Covering grease and meeting polar backbone: a binder for a pyridoxamine 5'-phosphate oxidase-type domain

This site poses a mixed chemical problem. A greasy patch needs nonpolar cover, yet beside it lie exposed backbone groups that want hydrogen bonds and positively charged side chains that repel other positive charges. The target is the pyridoxamine 5'-phosphate oxidase putative domain-containing protein, and the binder is a small helical protein of 89 residues. No measured affinity supports any verdict below; the structures and the outcomes alike are computed.

Target sequence: MSAEAGGEVERALWALRAYDTTALATVSDSGPHVAGVFFAPEVEDGRIQLVLAVLDGSRKASDIALDPRVAFMCSPGNPSRWIQGWGSANRADVDDSGRLELFRRLLAHAPGAKQFVDNLPVHPFIVAVRELKVVEVLGKPPLLLTFD
Starting binder sequence: MKSVEELYEEIEELFNEEQMELVETILKMVEEGDGDLKKLKKHADAFREIAENEKKRDLLADFLEEMVRTMDLTPEVRALLMMLINMLN

In silico complex, binder last:
């Protein structure tokens, strides 16, 4: 990985860190489904991933279990900037201590998720990002990242 | 189109005692205007069981949606119900 490629990953991570929720699209037999979800972006082995807080048994959790393909978008609600991407989501295969560690990192970024994490059966899900487009400023060339 | 009362009757027929305790706690919170999510923590296992059962999950979500659509709720309770619906989705 070149230094320039590593710099683009850091810029994309920085852009993602402006948001603590994303619109997550899942695939279902009845068509696409979309819902808001708390997330934190992370870099893992030079790749971007999202840690999500998802209620076990929820519609989105069930969709992901049957078909892991997801897409997501973050936007401030105007056309000046946005982030979009897609990849694969999975329920994190962790024990209680792993759950606590992932949620410690999520809550450091998305403290609004605390009441749900503390009181309801929420579990961490991981989005392994395959492609990410970051529009930092409309009119500036976007960042385009692909991960194998 | 099913009313809140009709949905409640279906819930009564389908949910077990512990799951009904969750529903009754939500209804008490609605009546009292109390949006404090901590009140639901003791029902977390029941909530998980409902969510994991597609039919029960969808019925609970429909019930909460109909309350949000038709009832005069305090902002705190409306926010609670809307967030629970989103979590079930």
């Amino acid at each position: 990985m070149s230094a320039e490629a590593g710099g683009e990953v850091e810029r994309a991570l920085w852009a993602l860190r402006a948001y603590d929720t994303t619109a997550l699209a899942t695939v279902s037999d009845s068509g696409p489904h979309v819902a808001g979800v708390f997330f934190a972006p992370e870099v893992e082995d030079g790749r971007i991933q999202l840690v999500l807080a998802v209620l076990d048994g929820s519609r989105k959790a069930s969709d992901i279990a049957l078909d892991p393909r997801v897409a997501f978008m973050c936007s401030p609600g105007n056309p000046s900037r946005w982030i979009q991407g897609w990849g694969s989501a999975n329920r994190a295969d962790v024990d209680d201590s792993g759950r606590l560690e992932l949620f410690r990192r999520l809550l450091a970024h998305a403290p609004g998720a605390k009441q749900f994490v503390d009181n309801l059966p929420v579990h961490p899900f991981i989005v392994a990002v395959r492609e990410l487009k970051v529009v930092e400023v409309l009119g500036k060339p976007p960042l385009l990242l692909t991960f194998d | 189109m099913k009313s809140v009362e009709e949905l409640y009757e279906e819930i009564e027929e389908l949910f077990n005692e512990e799951q009904m305790e969750l529903v009754e706690t939500i209804l008490k919170m609605v009546e009292e205007g109390d949006g404090d999510l901590k009140k639901l923590k003791k029902h977390a296992d029941a909530f998980r069981e409902i969510a994991e059962n597609e039919k029960k999950r969808d019925l609970l979500a429909d019930f909460l949606e109909e309350m949000v659509r038709t009832m005069d709720l305090t902002p705190e309770v409306r926010a609670l119900l809307m967030m629970l619906i989103n979590m079930l989705n």

On the target, L55, F116, L120 and P121 form the greasy part, G36 and G57 offer backbone groups, and R59, K60 and R99 bring positive charge. The starting binder lays L37, F47, M83 and M87 over the greasy part, while its R57 and N86 reach the backbone of G57 and G36. Each mutant below is compared with the working design, which changes only when a mutant is predicted to be better.

1. Problem: Binder K38 is in helix 3 and E52 in helix 4, both at the edge of the interface. What do K38S and E52Y do together? Solution: Predicted binding is unchanged, and the working design stays. S38 keeps the slight contact K38 had with target N119. Y52 lies against target D56 and G57, where E52 made only slight contact with G57. The added aromatic surface probably gains little at this edge.

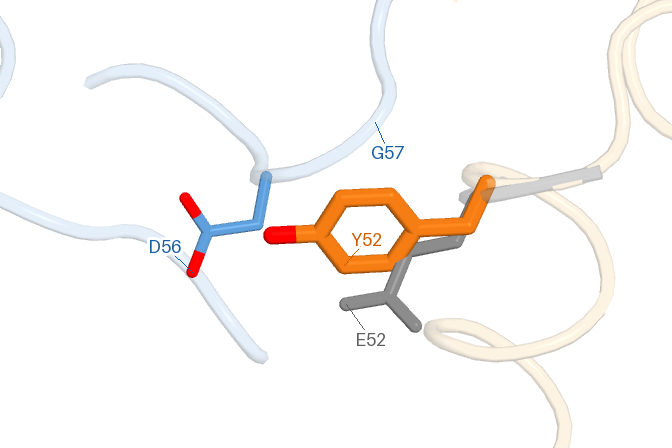
Close-up of E52Y, with the old side chain in gray, the new one in orange and target residues D56 and G57 in blue. Dashes in these pictures mark polar contacts in a single prediction; the text goes by what most predictions agree on, which may be fewer bonds.

2. Problem: Binder R57 is in helix 5, and L88 is near the end of helix 6. What follows from R57L with L88E? Solution: The mutant underperforms by a wide margin in silico and is set aside. R57 had hydrogen-bonded through its side chain to the backbone of target G57 and lain against S58 and R59; L88 had paired backbone to backbone with R59. The model no longer places the binder dependably, so new contacts cannot be read. One likely factor is that leucine cannot replace arginine's side-chain hydrogen bond, but the two mutations are not separated.

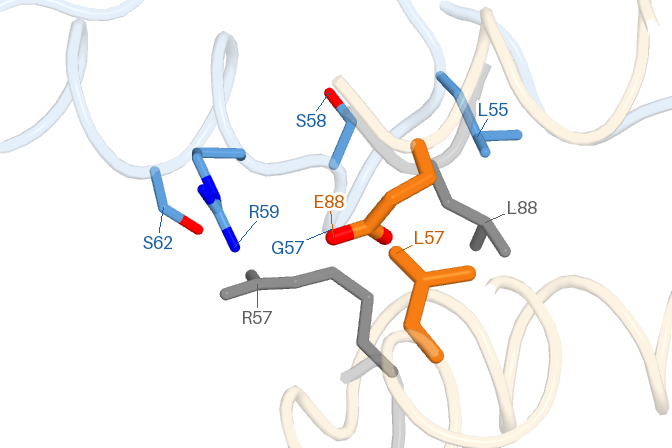
Close-up of R57L and L88E, with target residues L55, G57, S58, R59 and S62.

3. Problem: Keep the same two positions but make both side chains polar: R57E and L88N. How does this mutant compare? Solution: It is predicted to be very harmful, and the working design stands. Again the binder has no trustworthy placement, so the loss cannot be traced contact by contact. R57 sits near target R59, a like-charge clash that glutamate would remove. Since the mutant still fails in the prediction, relieving that repulsion is evidently not enough.

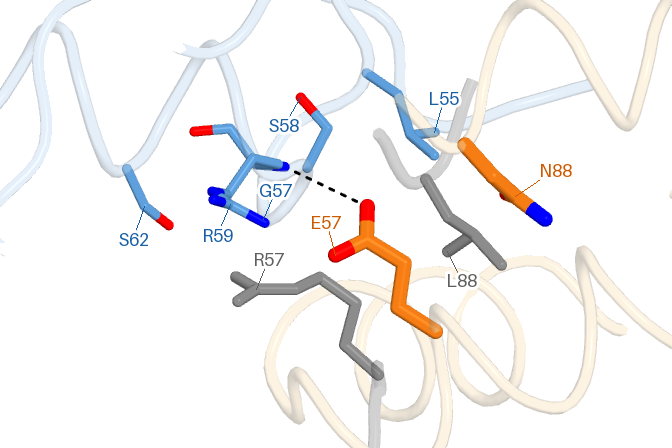
Close-up of R57E and L88N, with target residues L55, G57, S58, R59 and S62.

4. Problem: F47 is in helix 4 of the binder. What happens when F47L is combined with R57Q? Solution: The pair is predicted to be harmless, neither better nor worse, so it is not carried forward. Q57 keeps the side-chain hydrogen bond to the backbone of target G57 but loses the packing on S58 and R59. L47 touches L55, L120 and P121 only lightly, where F47 packed on L55 and L120. Elsewhere, binder E54 forms a salt bridge with target R59, and N86 packs on G36. The kept hydrogen bond and the new salt bridge may offset the thinner packing.

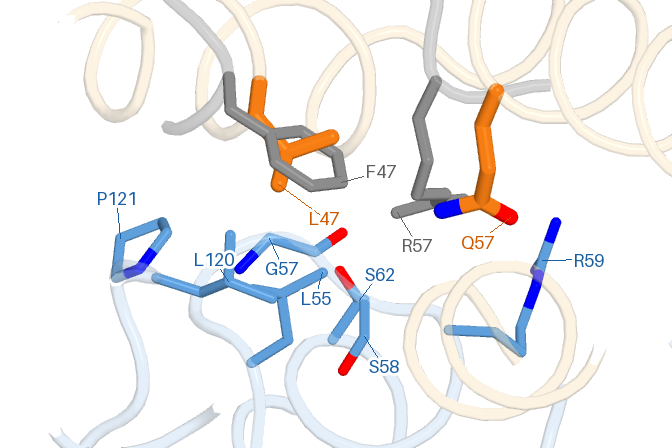
Close-up of R57Q and F47L, with target residues L55, G57, S58, R59, S62, L120 and P121.

5. Problem: A51 is in helix 4 and M87 in helix 6 of the binder. What do A51T and M87V do? Solution: Predicted binding is reduced, and the mutant is dropped. T51 gains contacts, packing on target L55 as well as G57 and hydrogen-bonding to the backbone of D56. V87 still packs on L55 and F116 but loses L120. The lost contact with L120 is a possible cause, though crowding from the larger residue at 51 cannot be excluded.

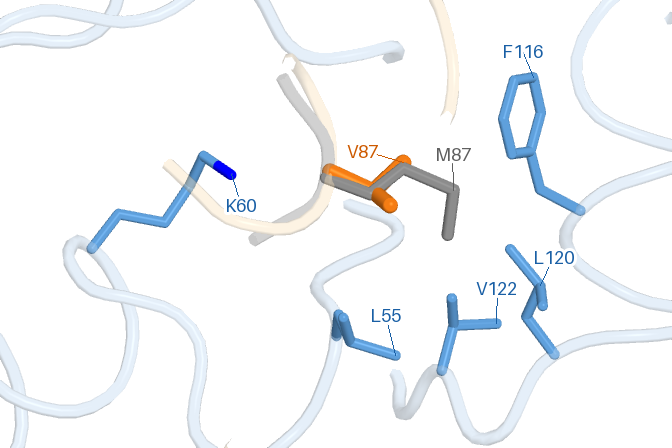
Close-up of M87V, with target residues L55, K60, F116, L120 and V122.

6. Problem: R57Q returns, this time with L88A. Does the new partner matter? Solution: This mutant is predicted to impair binding, and the working design is kept. Here Q57 only grazes target R59 and has lost its hydrogen bond to G57. A88 keeps the backbone pairing with R59, M87 gains a backbone hydrogen bond to K60, and N89 gains one to H33. The missing bond to G57 may outweigh these gains, but the smaller side chain at 88 could contribute too.

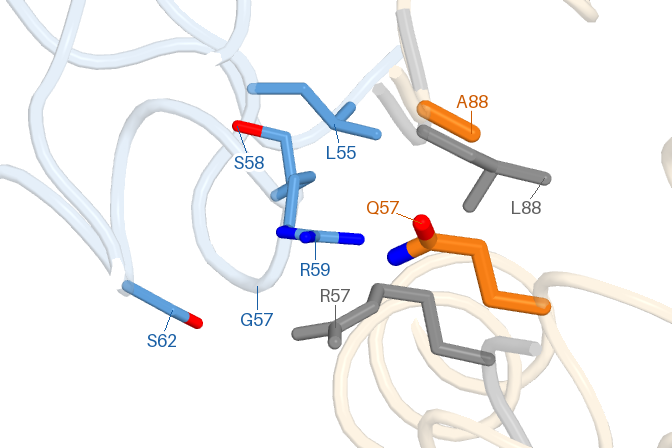
Close-up of R57Q and L88A, with target residues L55, G57, S58, R59 and S62.

7. Problem: Two lysines of binder helix 3 are replaced, by K38Y and K41R. What is the result? Solution: The mutant underperforms in silico and goes no further. Y38 touches target N119 as lightly as K38 did, and R41 packs on N119 just as K41 did. The contacts therefore do not explain the loss, and neither mutation can be singled out.

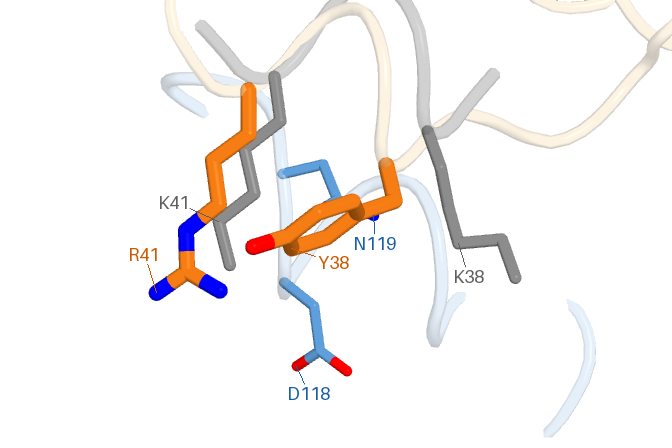
Close-up of K41R and K38Y, with target residues D118 and N119.

8. Problem: F47M changes the helix 4 position again, and N89Q lengthens a side chain in the binder's last loop. What is their joint effect? Solution: Predicted binding is improved, and both mutations enter the working design. M47 packs on target L120 and P121, where F47 had packed on L55 and L120. Q89 keeps the backbone pairing with R59 and K60 but no longer packs on H33. R57 also ceases to crowd the like-charged R59, while M87 loses L120. Methionine's flexible nonpolar chain may suit the L120 and P121 surface, though the pair is tested only together.

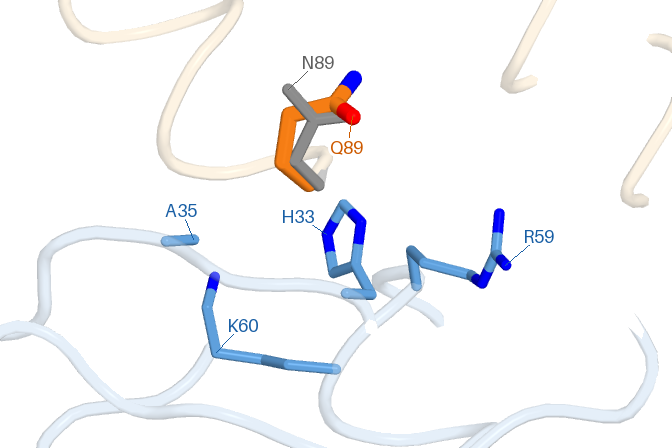
Close-up of N89Q, with target residues H33, A35, R59 and K60.

9. Problem: Q89N restores the earlier loop residue, and E76Q removes a charge from helix 6 at a place without steady target contact. Does either matter? Solution: The mutant is predicted to be neutral, so the working design keeps Q89 and E76. N89 packs on target H33 again and retains the backbone pairing with R59 and K60. Position 89 seems to depend mainly on its backbone, which either side chain allows. This hints, without proving it, that F47M mattered more than N89Q in the previous mutant.

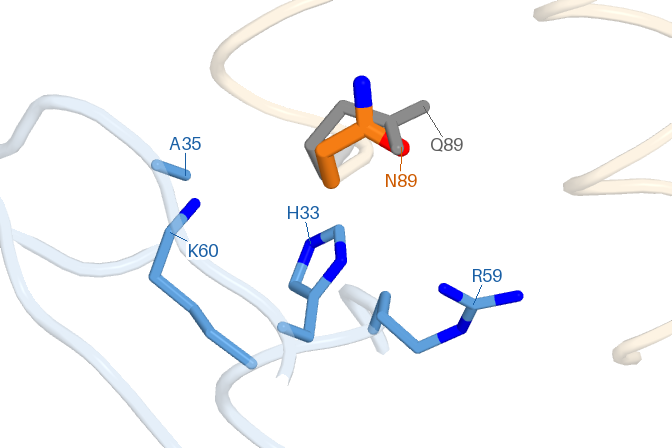
Close-up of Q89N, with target residues H33, A35, R59 and K60.

10. Problem: L40I reshapes a nonpolar side chain in helix 3, and L84Y puts an aromatic ring in helix 6. How do they fare? Solution: They are predicted to be harmful together, and neither is kept. I40 loses a slight contact with target N119 and keeps one with L120; Y84 trades a light touch on L120 for light touches on L55 and F116. L37 gains a backbone hydrogen bond to Q115 and A44 packs on P121, but R57 loses its hydrogen bond to G57 and its packing on S58, and again sits close to R59. The bulkier ring may have nudged the binder out of place.

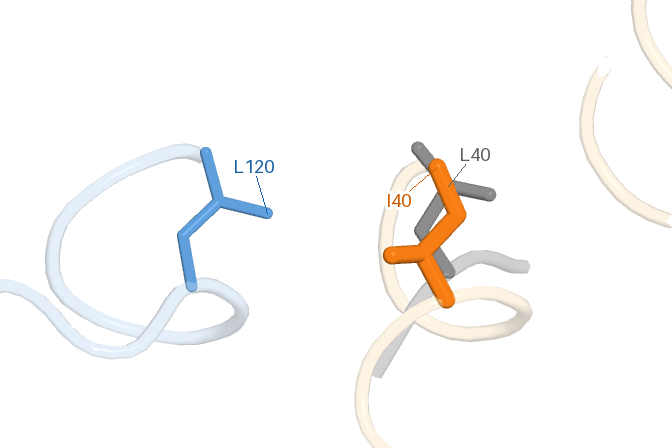
Close-up of L40I, with target residue L120.

11. Problem: E52L makes an edge position of helix 4 nonpolar, while N86E adds negative charge in helix 6. What changes? Solution: Predicted binding is unchanged, and the working design is retained. L52 packs on target G57. E86 preserves both of N86's links, a side-chain hydrogen bond to the backbone of G36 and a backbone hydrogen bond to K60. R57 comes close to R59 again. Keeping the link to G36 probably helps make N86E tolerable.

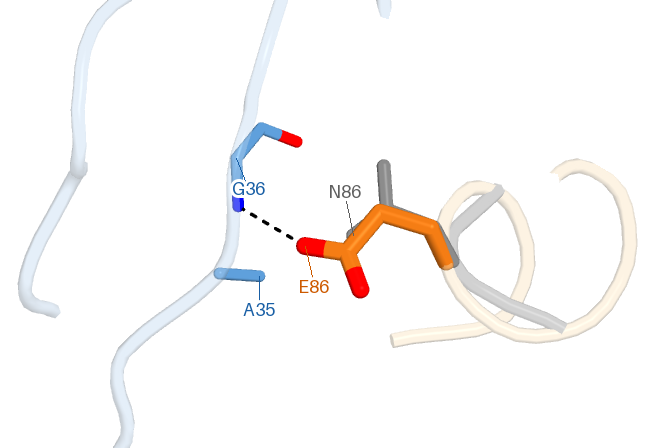
Close-up of N86E, with target residues A35 and G36.

12. Problem: A44K lengthens and charges a small residue in helix 4, while M87A trims a large one in helix 6. What is the net effect? Solution: The mutant outperforms the working design in silico and replaces it, carrying both mutations forward. A44 had only brushed target N119 and P121. K44 packs on N119 and L120 and hydrogen-bonds through its side chain to the backbone of D118, although it lies near the like-charged R99. A87 still packs on L55 and F116, L84 now packs on L120, and L37 loses F116. The new polar link from K44 is a plausible source of the gain, but M87A is not tested apart from it.

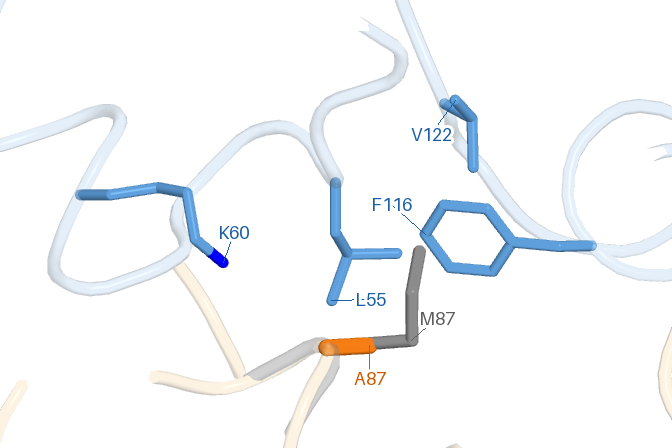
Close-up of M87A, with target residues L55, K60, F116 and V122.

13. Problem: K44V replaces the new lysine with a nonpolar residue, and R57W puts a large aromatic in helix 5. Can greasy surface do the work? Solution: Predicted binding is sharply reduced, and the mutant is rejected. V44 packs on target P121 but loses the bond to D118 and the packing on N119 and L120. W57 packs on R59 but loses the bond to G57 and the contact with S58. L37 also loses L120, and R48 loses P121. Neither new side chain can replace the hydrogen bond it removes, a likely contributor to the drop.

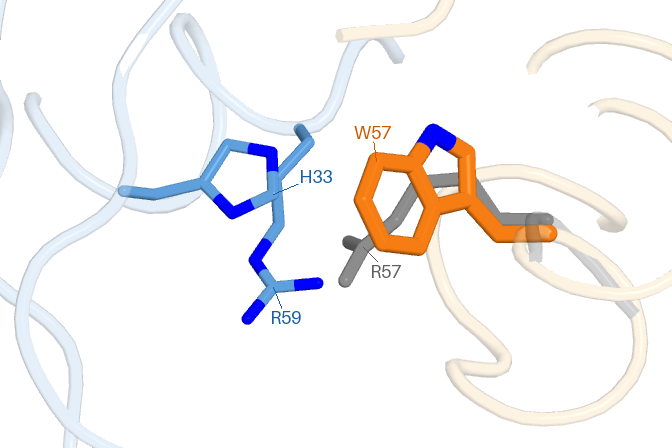
Close-up of R57W, with the old binder laid onto the new pose and target residues H33 and R59.

14. Problem: L37S makes a helix 3 position small and polar, and A51V enlarges a helix 4 position. What results? Solution: This mutant is predicted to impair binding severely, and the working design holds. S37 hydrogen-bonds to target Q115 and N119 but gives up packing on Q115, N119 and L120. V51 adds L55 to the existing contact with G57. Elsewhere, R57 loses S58 and Q89 loses its hydrogen bond to H33. Lost nonpolar cover at 37 may contribute, but extra bulk at 51 may as well.

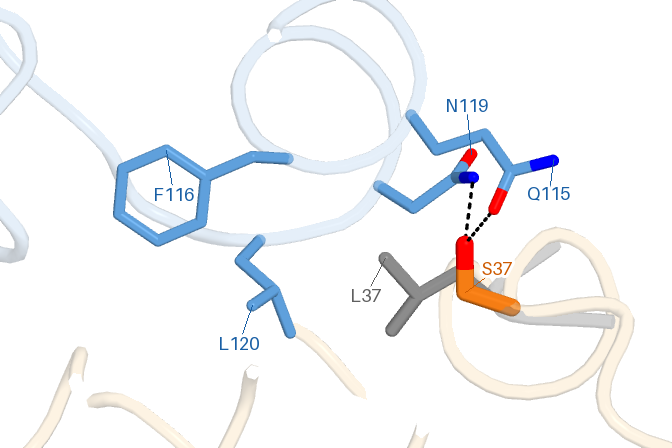
Close-up of L37S, with target residues Q115, F116, N119 and L120.

15. Problem: K38S appears again in helix 3, now with L88Q in helix 6. How does the pair compare? Solution: It underperforms in silico and is not adopted. S38 only touches target Q115 and N119 lightly, where K38 packed on N119. Q88 keeps the backbone pairing with R59 but loses leucine's packing on L55. K44 gains P121 and R48 gains D56, while R57 loses both its bond to G57 and its contact with S58. A polar side chain at 88 probably covers nonpolar L55 less well, though K38S may share the blame.

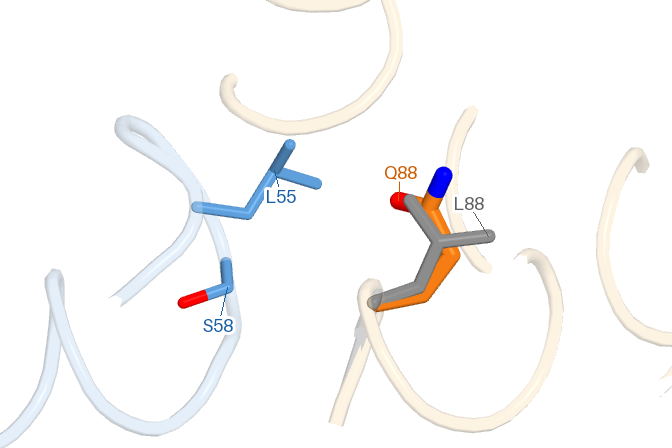
Close-up of L88Q, with target residues L55 and S58.

16. Problem: L37Q lengthens and polarizes the helix 3 position, while K44Y swaps charge for an aromatic ring. What is the outcome? Solution: Predicted binding is reduced, so K44 and L37 remain. Q37 packs on target Q115 but loses N119 and L120. Y44 packs on L120 and P121 and escapes the like charge of R99, yet loses the hydrogen bond to D118 and the contact with N119. That lost bond may cost more than the relieved repulsion returns, but L37Q clouds the comparison.

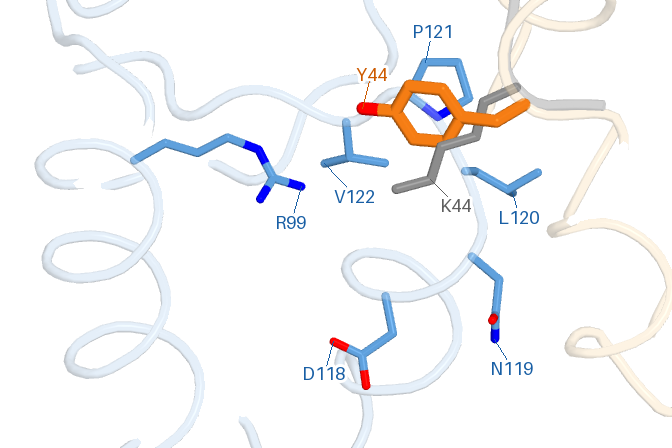
Close-up of K44Y, with target residues R99, D118, N119, L120, P121 and V122.

17. Problem: L37S is tried with N86H, a ring-bearing replacement in helix 6. What happens? Solution: The mutant is predicted to be harmful, and the working design is unchanged. S37 hydrogen-bonds to target Q115 and N119 and packs on N119, but loses L120. H86 merely touches K60, so N86's side-chain bond to the backbone of G36 is gone. K44 gains P121. Losing the link to G36 is a reasonable suspect, alongside the thinner nonpolar cover at 37.

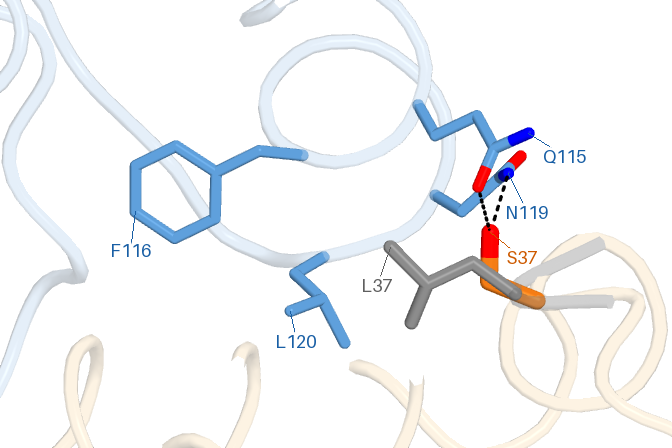
Close-up of L37S, with target residues Q115, F116, N119 and L120.

18. Problem: L37P puts a rigid nonpolar residue near the start of helix 3, and D58E lengthens an acidic side chain in helix 5 that has no steady target contact. Is the pair tolerated? Solution: It is predicted to be harmless, but brings no gain, so the working design stands. P37 still packs on target Q115 and N119, though not L120, and E52 gains G57. Proline is often tolerated near a helix start, and it stays nonpolar, which may explain the even result.

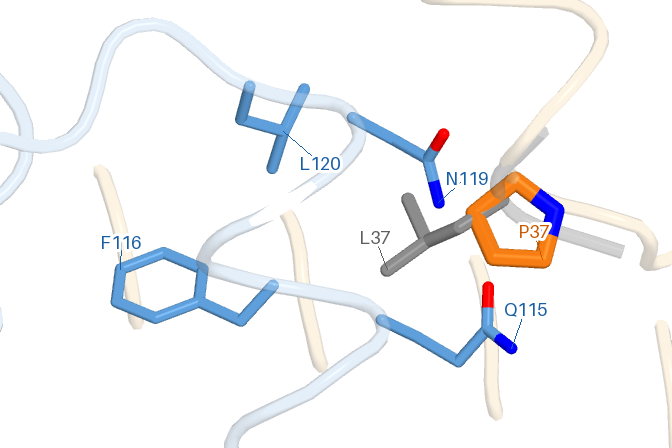
Close-up of L37P, with target residues Q115, F116, N119 and L120.

The best design overall is the one reached with A44K and M87A, which also carries F47M and N89Q. It is predicted to bind better than the starting binder; whether it binds in reality is unknown.

Final binder sequence: MKSVEELYEEIEELFNEEQMELVETILKMVEEGDGDLKKLKKHKDAMREIAENEKKRDLLADFLEEMVRTMDLTPEVRALLMMLINALQ

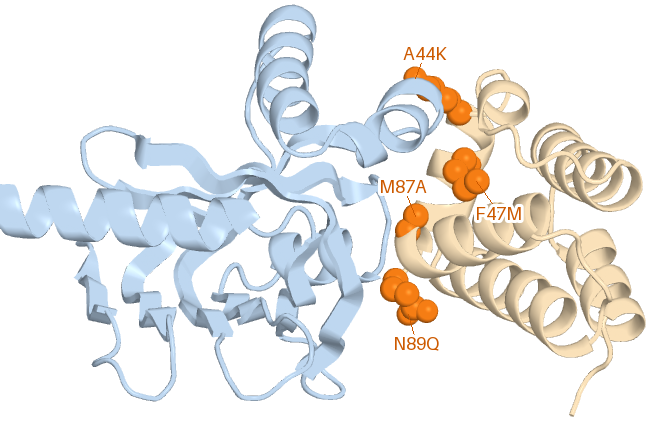
The whole final complex, with the target in pale blue, the binder in pale orange and the side chains that differ from the start as orange spheres.

What does this target want from a binder? The predictions favor nonpolar cover joined to a few well-placed hydrogen bonds. At binder position 57, they favor a side chain that can bond to the backbone of target G57: arginine does so, glutamine does so only in one of its two mutants, and the mutants with leucine, glutamate or tryptophan fall far behind. At 44, lysine is favored for its link to the backbone of D118, despite nearby R99; valine and tyrosine lose that link. At 86, asparagine or glutamate can hold the backbone of G36, whereas histidine does not.

For the greasy patch, methionine at 47 looks suitable over L120 and P121. Position 37 favors a nonpolar residue, with leucine or proline faring better than serine or glutamine. Leucine at 88 is best left alone, since every mutant that changes it is predicted to be worse. At 87, alanine is compatible with the best design, so more bulk is not automatically better. Alanine at 51 is also the cautious choice, because both mutants that enlarge it lose ground. Positions 52 and 89 appear forgiving.

The main things to avoid are giving up a backbone hydrogen bond for greasy surface, and putting polar groups where leucine covers the patch. Most of these lessons come from paired mutations, so they are leads to test one at a time.